Q: The target is a Negativicutes protein annotated as a phosphoglycerate/bisphosphoglycerate mutase active site: MKVGLVRHFEVECKLPGISNFMTPGQFQEWLHEYEMSDIIKGNIEPSAIIWEKCYSSDLPRALKTAQKIYSGQVVETKALRELVICPPTDRNIKLPVPLWLILGRMAWMLSHKSQIESKLLFEKRVKYILEELILKEDRNVLLVSHGFIMMFLRKELIKRGFIGPGFGRAKNERFTCMKNDG

The starting design is a 63-residue minibinder: MTEAQRKLIEALYKIAVDTLRAAVEAAAKKKGGMSKAEKQELFDGFLEMFEFVLGDWADYKNN

In silico complex, binder last:
Amino acid sequence: MKVGLVRHFEVECKLPGISNFMTPGQFQEWLHEYEMSDIIKGNIEPSAIIWEKCYSSDLPRALKTAQKIYSGQVVETKALRELVICPPTDRNIKLPVPLWLILGRMAWMLSHKSQIESKLLFEKRVKYILEELILKEDRNVLLVSHGFIMMFLRKELIKRGFIGPGFGRAKNERFTCMKNDG
Amino acid sequence: MTEAQRKLIEALYKIAVDTLRAAVEAAAKKKGGMSKAEKQELFDGFLEMFEFVLGDWADYKNN
Repeated sequence: MKVGLVRHFEVECKLPGISNFMTPGQFQEWLHEYEMSDIIKGNIEPSAIIWEKCYSSDLPRALKTAQKIYSGQVVETKALRELVICPPTDRNIKLPVPLWLILGRMAWMLSHKSQIESKLLFEKRVKYILEELILKEDRNVLLVSHGFIMMFLRKELIKRGFIGPGFGRAKNERFTCMKNDG
Repeated sequence: MTEAQRKLIEALYKIAVDTLRAAVEAAAKKKGGMSKAEKQELFDGFLEMFEFVLGDWADYKNN
């Protein structure tokens, strides 16, 4: 079987410059603006593979992407949602957005209380996607999701014997094909 | 990008790597210790997240 992974199209949300420092509250406001933003209409080269099933994160940026690239019915699921990151401190210091994102993900890896979804629950969610959405399908499956969770999903697919092109960070507007020769 | 800019980026990356290594040691101390393998796994995870975030920001700036 073959699995297609697509990171949602870029959103219109304006990126703060690296010199634009934010408090935890301003960072959370930026995250909300990102979440509410529309996608930039992308151009993705058609896949040679015919996708017979499509699952998408129910977050608007992913669902809108799925609806643009898949002609059949898209099945929405919360299981494909991105990891939610919170600032690891309430102290009113200012940091660039990339540093808040790094610190939040580090806190998440350490199971810090500031984060909503624990590392254990996130890992269970990734395994759920593999076992219940991918391996139970006897068909070529397209998944439309988000950058960070796709890094973990790809690793789980490789552990289960899937073969695919080497990639680190998934880029927007690209298909990543994983296949199992079994 | 100039040669001086590349060297500065490389120096900043090395500082970031050293900072991530220090964060792993601090986490190990807070948990009452970690094996060398556990520390390496945590460091690899931190580094991957760091590179993921910077890659997204680099792509946005080069649009």

How does it sit?

A: All structures and binding effects here are computed, not measured. The binder leans mainly on helix 2. Its L42, F46, M49, F50 and V53 lie along a largely hydrophobic helical stretch of the target, from P98 to L110. Binder F52 reaches target F148 and M151, while binder D56 forms salt bridges with target R7 and R169.

Q: Binder K61, in helix 2, has no steady partner on the target. Suppose someone swaps in K61→Y. Is that an upgrade for binding?

A: Yes, a predicted upgrade, and this mutant becomes the working design. The tyrosine rests on target G17 and hydrogen-bonds to the backbone of L15 and G17, probably anchoring this end of the helix to the target's loop.

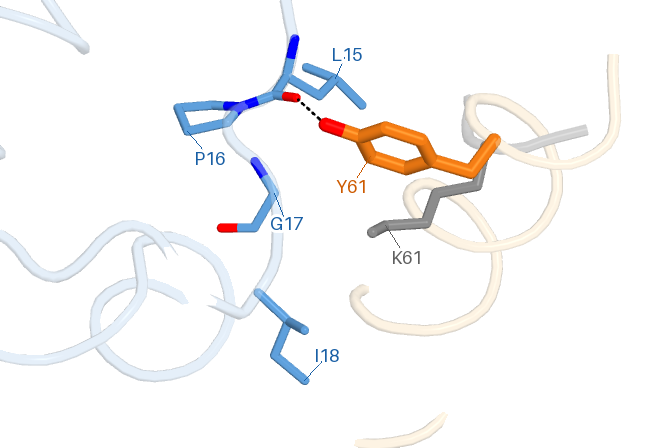
K61→Y beside target L15 to I18, with the old side chain gray, the new one orange and target residues blue. Each close-up shows one of several predicted models, with close polar atoms joined by dashes; the text goes by what most predictions agree on, which may be fewer bonds.

Q: F50, in helix 2, lies against target I102. Suppose F50→E is introduced. What happens to binding?

A: It is predicted to weaken sharply. The glutamate cannot be placed reliably, so its contacts are unknown, but a charge is probably costly beside this hydrophobic surface.

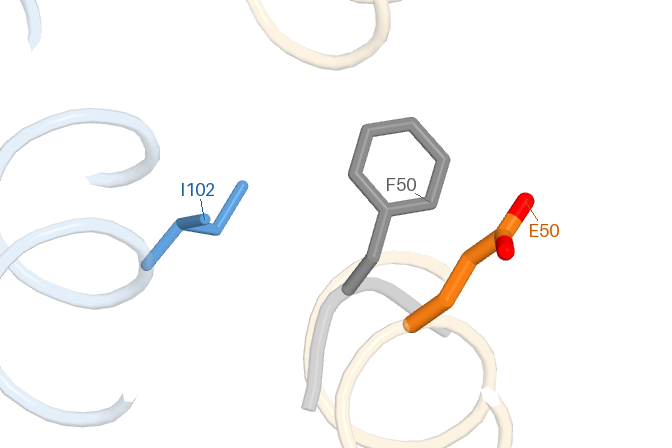
F50→E beside target I102.

Q: G45, in helix 2, only grazes target M109. What's the verdict on G45→W?

A: Unfavourable, with much weaker predicted binding. The tryptophan reaches target W108, M109, F148 and F152, but binder M49 loses M109 and binder A27 loses target L110. The large ring may wedge the existing packing apart.

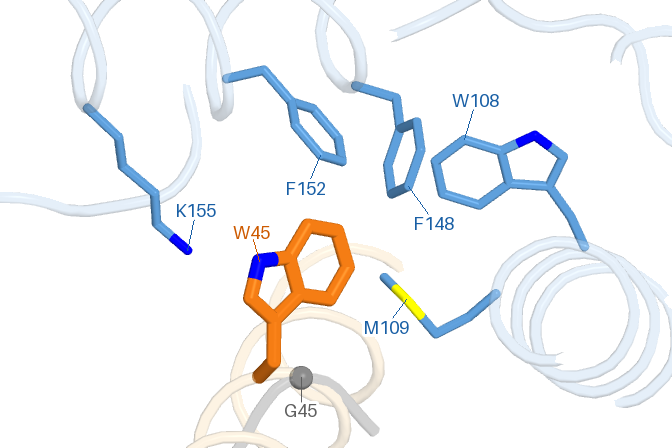
G45→W among target W108, M109, F148 and F152.

Q: F46, in helix 2, nestles against target M106, M109 and L110. What verdict would you give F46→Y?

A: Unfavourable; computed binding drops steeply. Of those partners, tyrosine keeps only M109, and binder A27 and L42 also lose target L110. This nonpolar patch seems to need a close fit, which an added hydroxyl upsets.

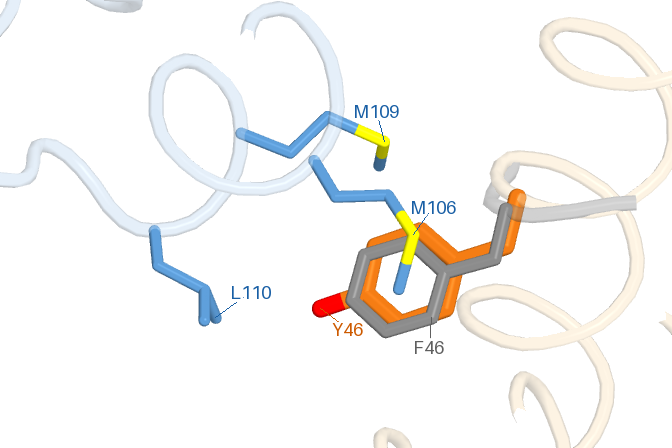
F46→Y with target M106, M109 and L110.

Q: M49, in helix 2, touches target R105, M109 and F148. If M49→I is the only difference from the working design, does binding remain the same?

A: No, it is predicted to increase, and the edit is kept. Isoleucine holds those partners and adds target I102 and M106, while binder L42 gains M109. A branched, less flexible side chain may fill this space more snugly.

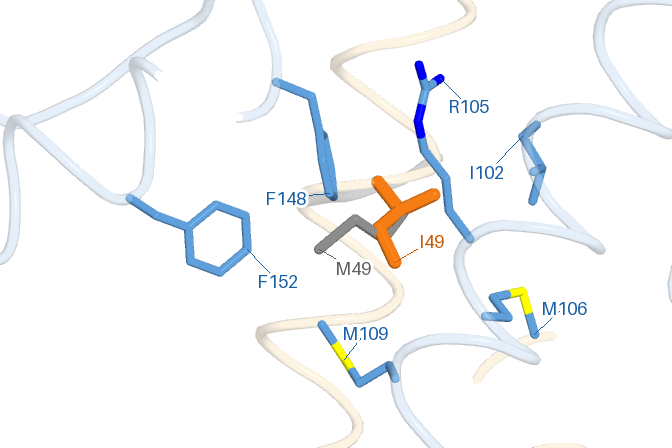
M49→I among target I102, R105, M106, M109 and F148.

Q: L47, in helix 2, makes no lasting target contact. Would L47→M be an upgrade?

A: No, more of a wash in the prediction, so leucine stays. Methionine finds no steady partner either, suggesting that this position lies outside the interface.

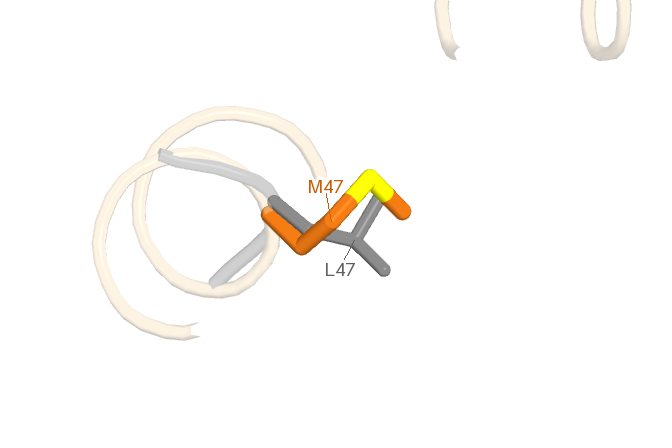
L47→M, with no target residue near enough to draw.

Q: L8, in helix 1, has no consistent contact with the target. What happens to binding with L8→A?

A: Little change is expected, and the edit is not kept. Alanine also stays clear of the target, so shortening the side chain presumably removes nothing the interface uses.

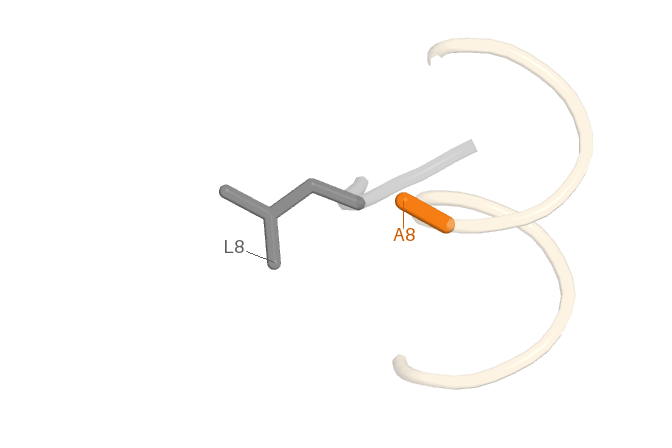
L8→A, with no target residue within drawing range.

Q: L20, in helix 1, rests on target M106. What's the verdict on L20→A?

A: Favourable: modelled binding improves, and the edit joins the working design. Alanine only brushes M106, but binder L8 and I9 now meet target I18, and binder L12 meets target P98. The smaller residue may let helix 1 settle differently, although binder A27 loses target L110 and Y61 loses its hydrogen bonds to target L15 and G17.

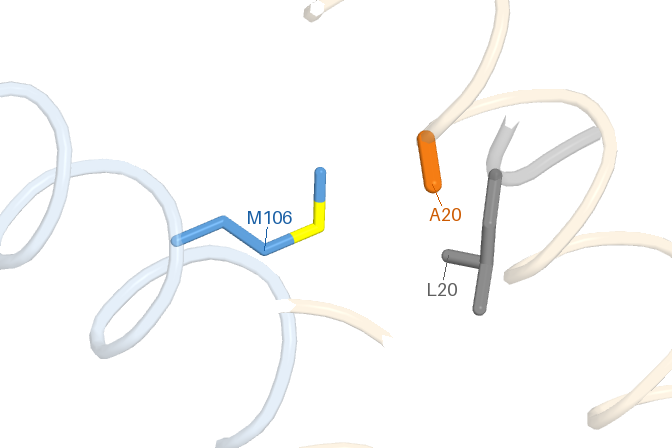
L20→A beside target M106.

Q: So I9, in helix 1, now touches target I18. What verdict would you give I9→W?

A: Unfavourable; predicted binding falls a long way. Tryptophan makes no steady contact, binder L8 and W57 lose target I18, and binder L12 loses target P98. The ring is probably too bulky for this arrangement against the loop.

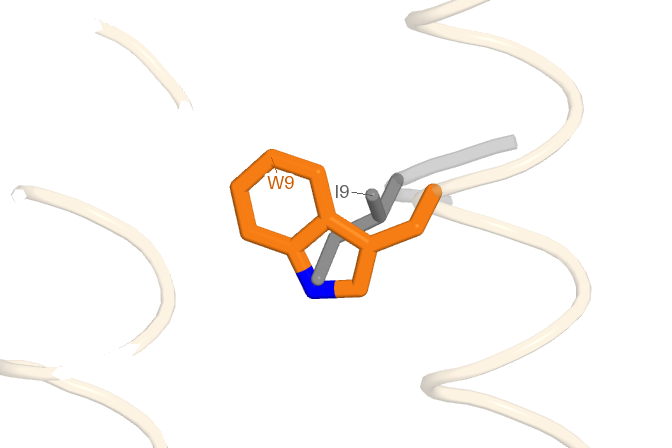
I9→W, with the old binder laid onto the new pose and no target residue close enough to draw.

Q: Binder Y61 now lies against target I18 and hydrogen-bonds to its backbone. With Y61→F as the only difference, does binding remain the same?

A: No, it is predicted to decrease greatly. Phenylalanine sits against target L15, P16 and G17 without that hydrogen bond, and binder W57 loses I18. Since only the hydroxyl is removed, that group likely secures the ring to the loop.

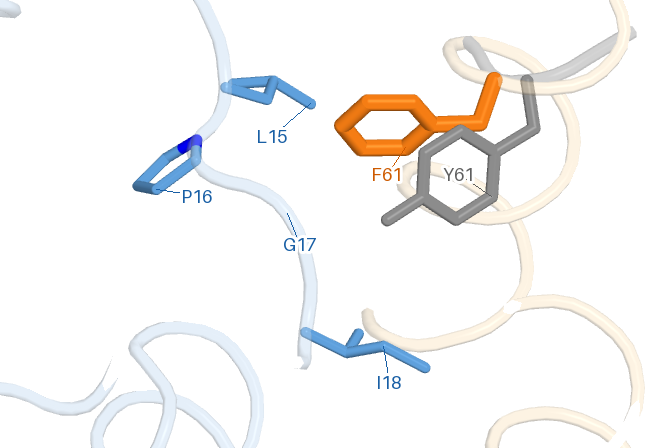
Y61→F beside target L15, P16, G17 and I18.

Q: G55, in helix 2, hydrogen-bonds through its backbone to target R169. Suppose someone swaps in G55→E. Is that an upgrade?

A: No, a large predicted downgrade. Glutamate lies against R169 and forms a salt bridge, but the backbone bond disappears, as does binder L12's contact with target P98. Glycine may allow a close approach that the charge pair cannot replace.

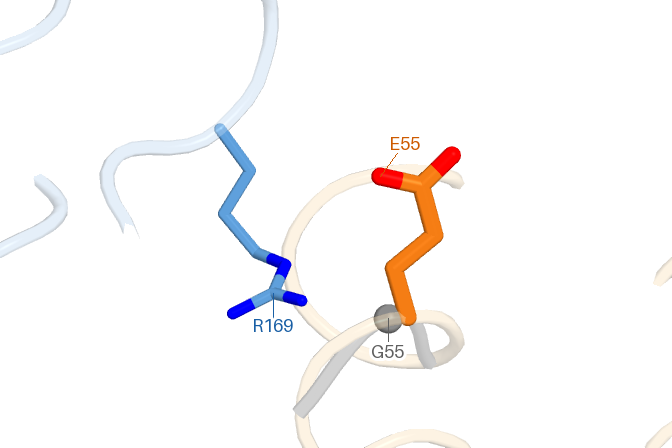
G55→E beside target R169.

Q: Binder F46 still touches target M106, M109 and L110. Suppose F46→L is introduced. What happens?

A: Binding is expected to weaken greatly. Leucine keeps M106 and M109 but misses L110, and binder L8, I9 and L12 lose contacts with target I18 or P98. Taken with the tyrosine mutant, this suggests the site needs both phenylalanine's reach and its nonpolar tip.

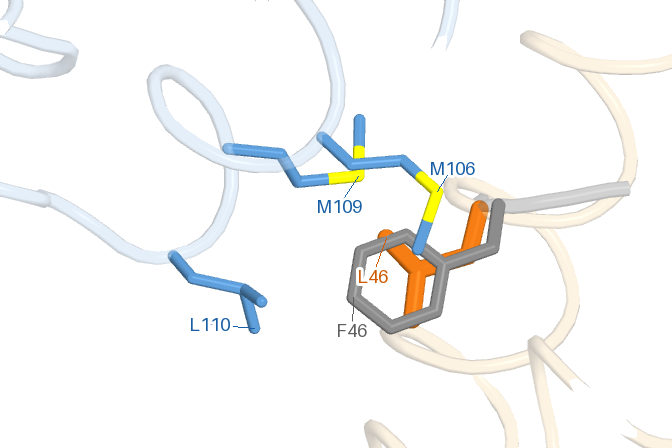
F46→L with target M106, M109 and L110.

Q: Binder F50 now contacts both I102 and M106 on the target. What's the verdict on F50→Q?

A: Neutral. Predicted binding is about unchanged, and phenylalanine stays. Glutamine retains only I102. As it is similar in size to glutamate, the earlier drop probably reflects the negative charge more than the missing ring.

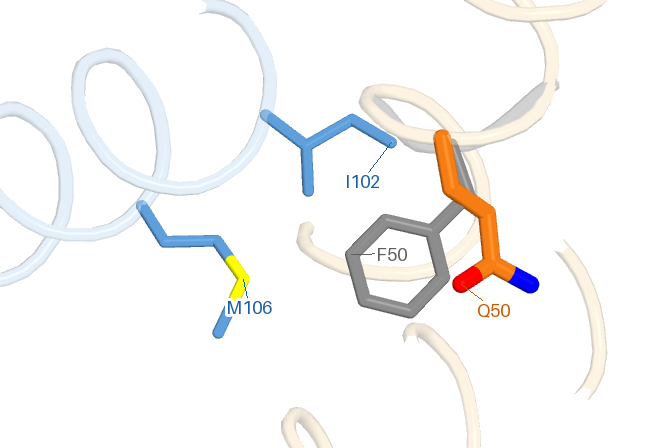
F50→Q beside target I102 and M106.

Q: D56, in helix 2, pairs with the charges of target R7 and R169. What verdict would you give D56→E?

A: Neutral; computed binding is flat, so aspartate remains. Glutamate keeps both salt bridges and also leans on R169, while binder F52 loses R7. Charge appears to matter more here than length.

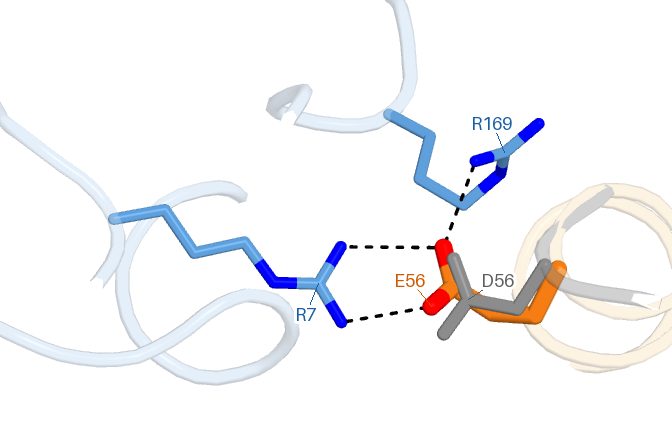
D56→E with target R7 and R169.

Q: F52, in helix 2, touches target R7, R105, G147, F148, M151 and R169. If F52→L is the only difference, does binding remain the same?

A: Yes, it is predicted to stay about the same, and the edit is not carried forward. Leucine gives up R7 and R105 but keeps the rest, so the packing around F148 and M151 may be what counts.

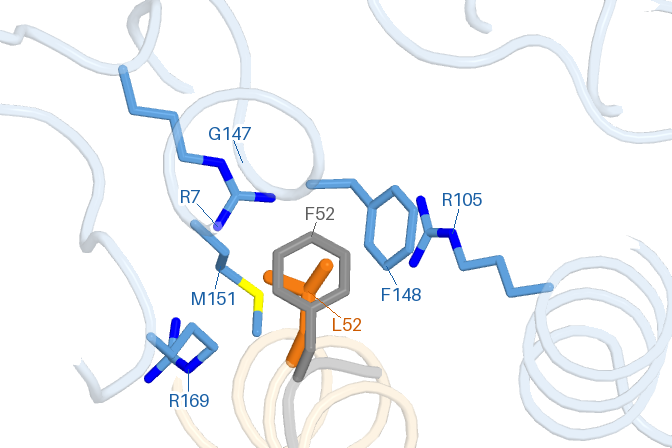
F52→L among target R7, R105, G147, F148, M151 and R169.

Q: L42, in helix 2, sits against target M109 and L110. Would swapping in L42→W be an upgrade?

A: No, a downgrade in predicted binding. Tryptophan touches the same residues, so the contacts do not explain the loss, though its bulk may fit less comfortably.

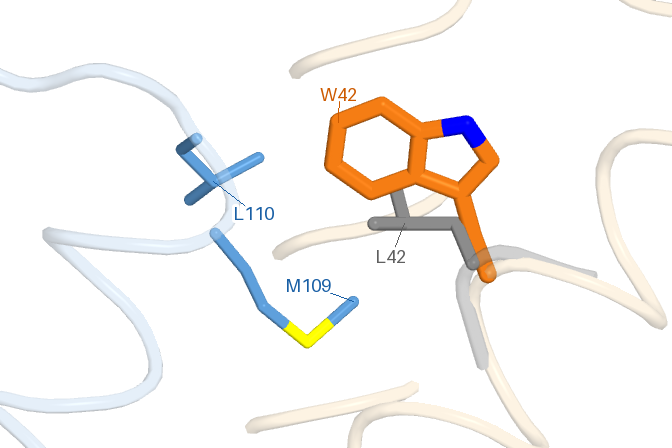
L42→W beside target M109 and L110.

Q: Binder L8 touches target I18 in the current working design. What happens if L8→A is introduced in this setting?

A: Little change is predicted, and leucine is retained. Alanine still reaches I18, so that contact apparently does not need a long side chain.

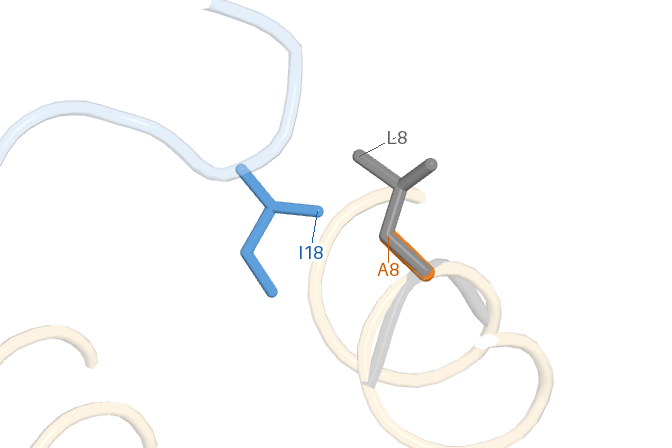
L8→A beside target I18.

Q: A23, in helix 1, just skims target M106. What's the verdict on A23→W?

A: Neutral. Modelled binding is essentially unchanged, so alanine stays. Tryptophan spreads over target L103, M106, A107 and L110, and the contacts leave it unclear why this brings no gain.

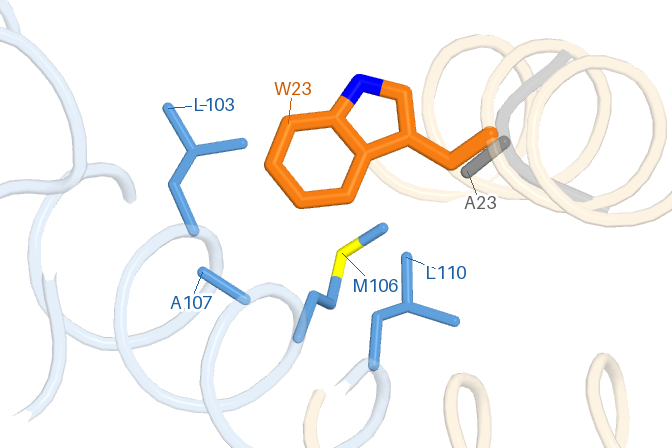
A23→W with target L103, M106, A107 and L110.

Q: Which design ranks best overall?

A: The one carrying K61→Y, M49→I and L20→A, which has a confidently modelled interface and is predicted to bind far better than the start: MTEAQRKLIEALYKIAVDTARAAVEAAAKKKGGMSKAEKQELFDGFLEIFEFVLGDWADYYNN

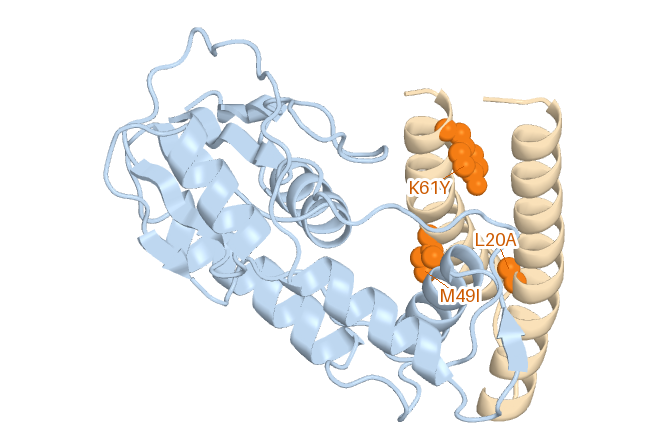
The whole final complex, with the target pale blue, the binder pale orange and the side chains that differ from the start as orange spheres.

Q: What does this target want from a binder?

A: The predictions favour closely fitted hydrophobic side chains on helix 2, facing target I102, M106, M109 and L110: leucine at 42, phenylalanine at 46 and isoleucine at 49. Binder position 50 accepts phenylalanine or glutamine, and 52 accepts phenylalanine or leucine. Near target R7 and R169, they favour glycine at 55 and either acidic residue at 56. At the target's L15 to I18 loop, where binder W57 also sits, they favour a tyrosine at 61 that can hydrogen-bond to the backbone. Alanine at 20 seems to help helix 1 reach that loop too.

They argue against tryptophan at binder positions 9, 42 and 45, glutamate at 50 or 55, tyrosine or leucine at 46, and removing the hydroxyl at 61. Touching more of the target does not by itself improve predicted binding.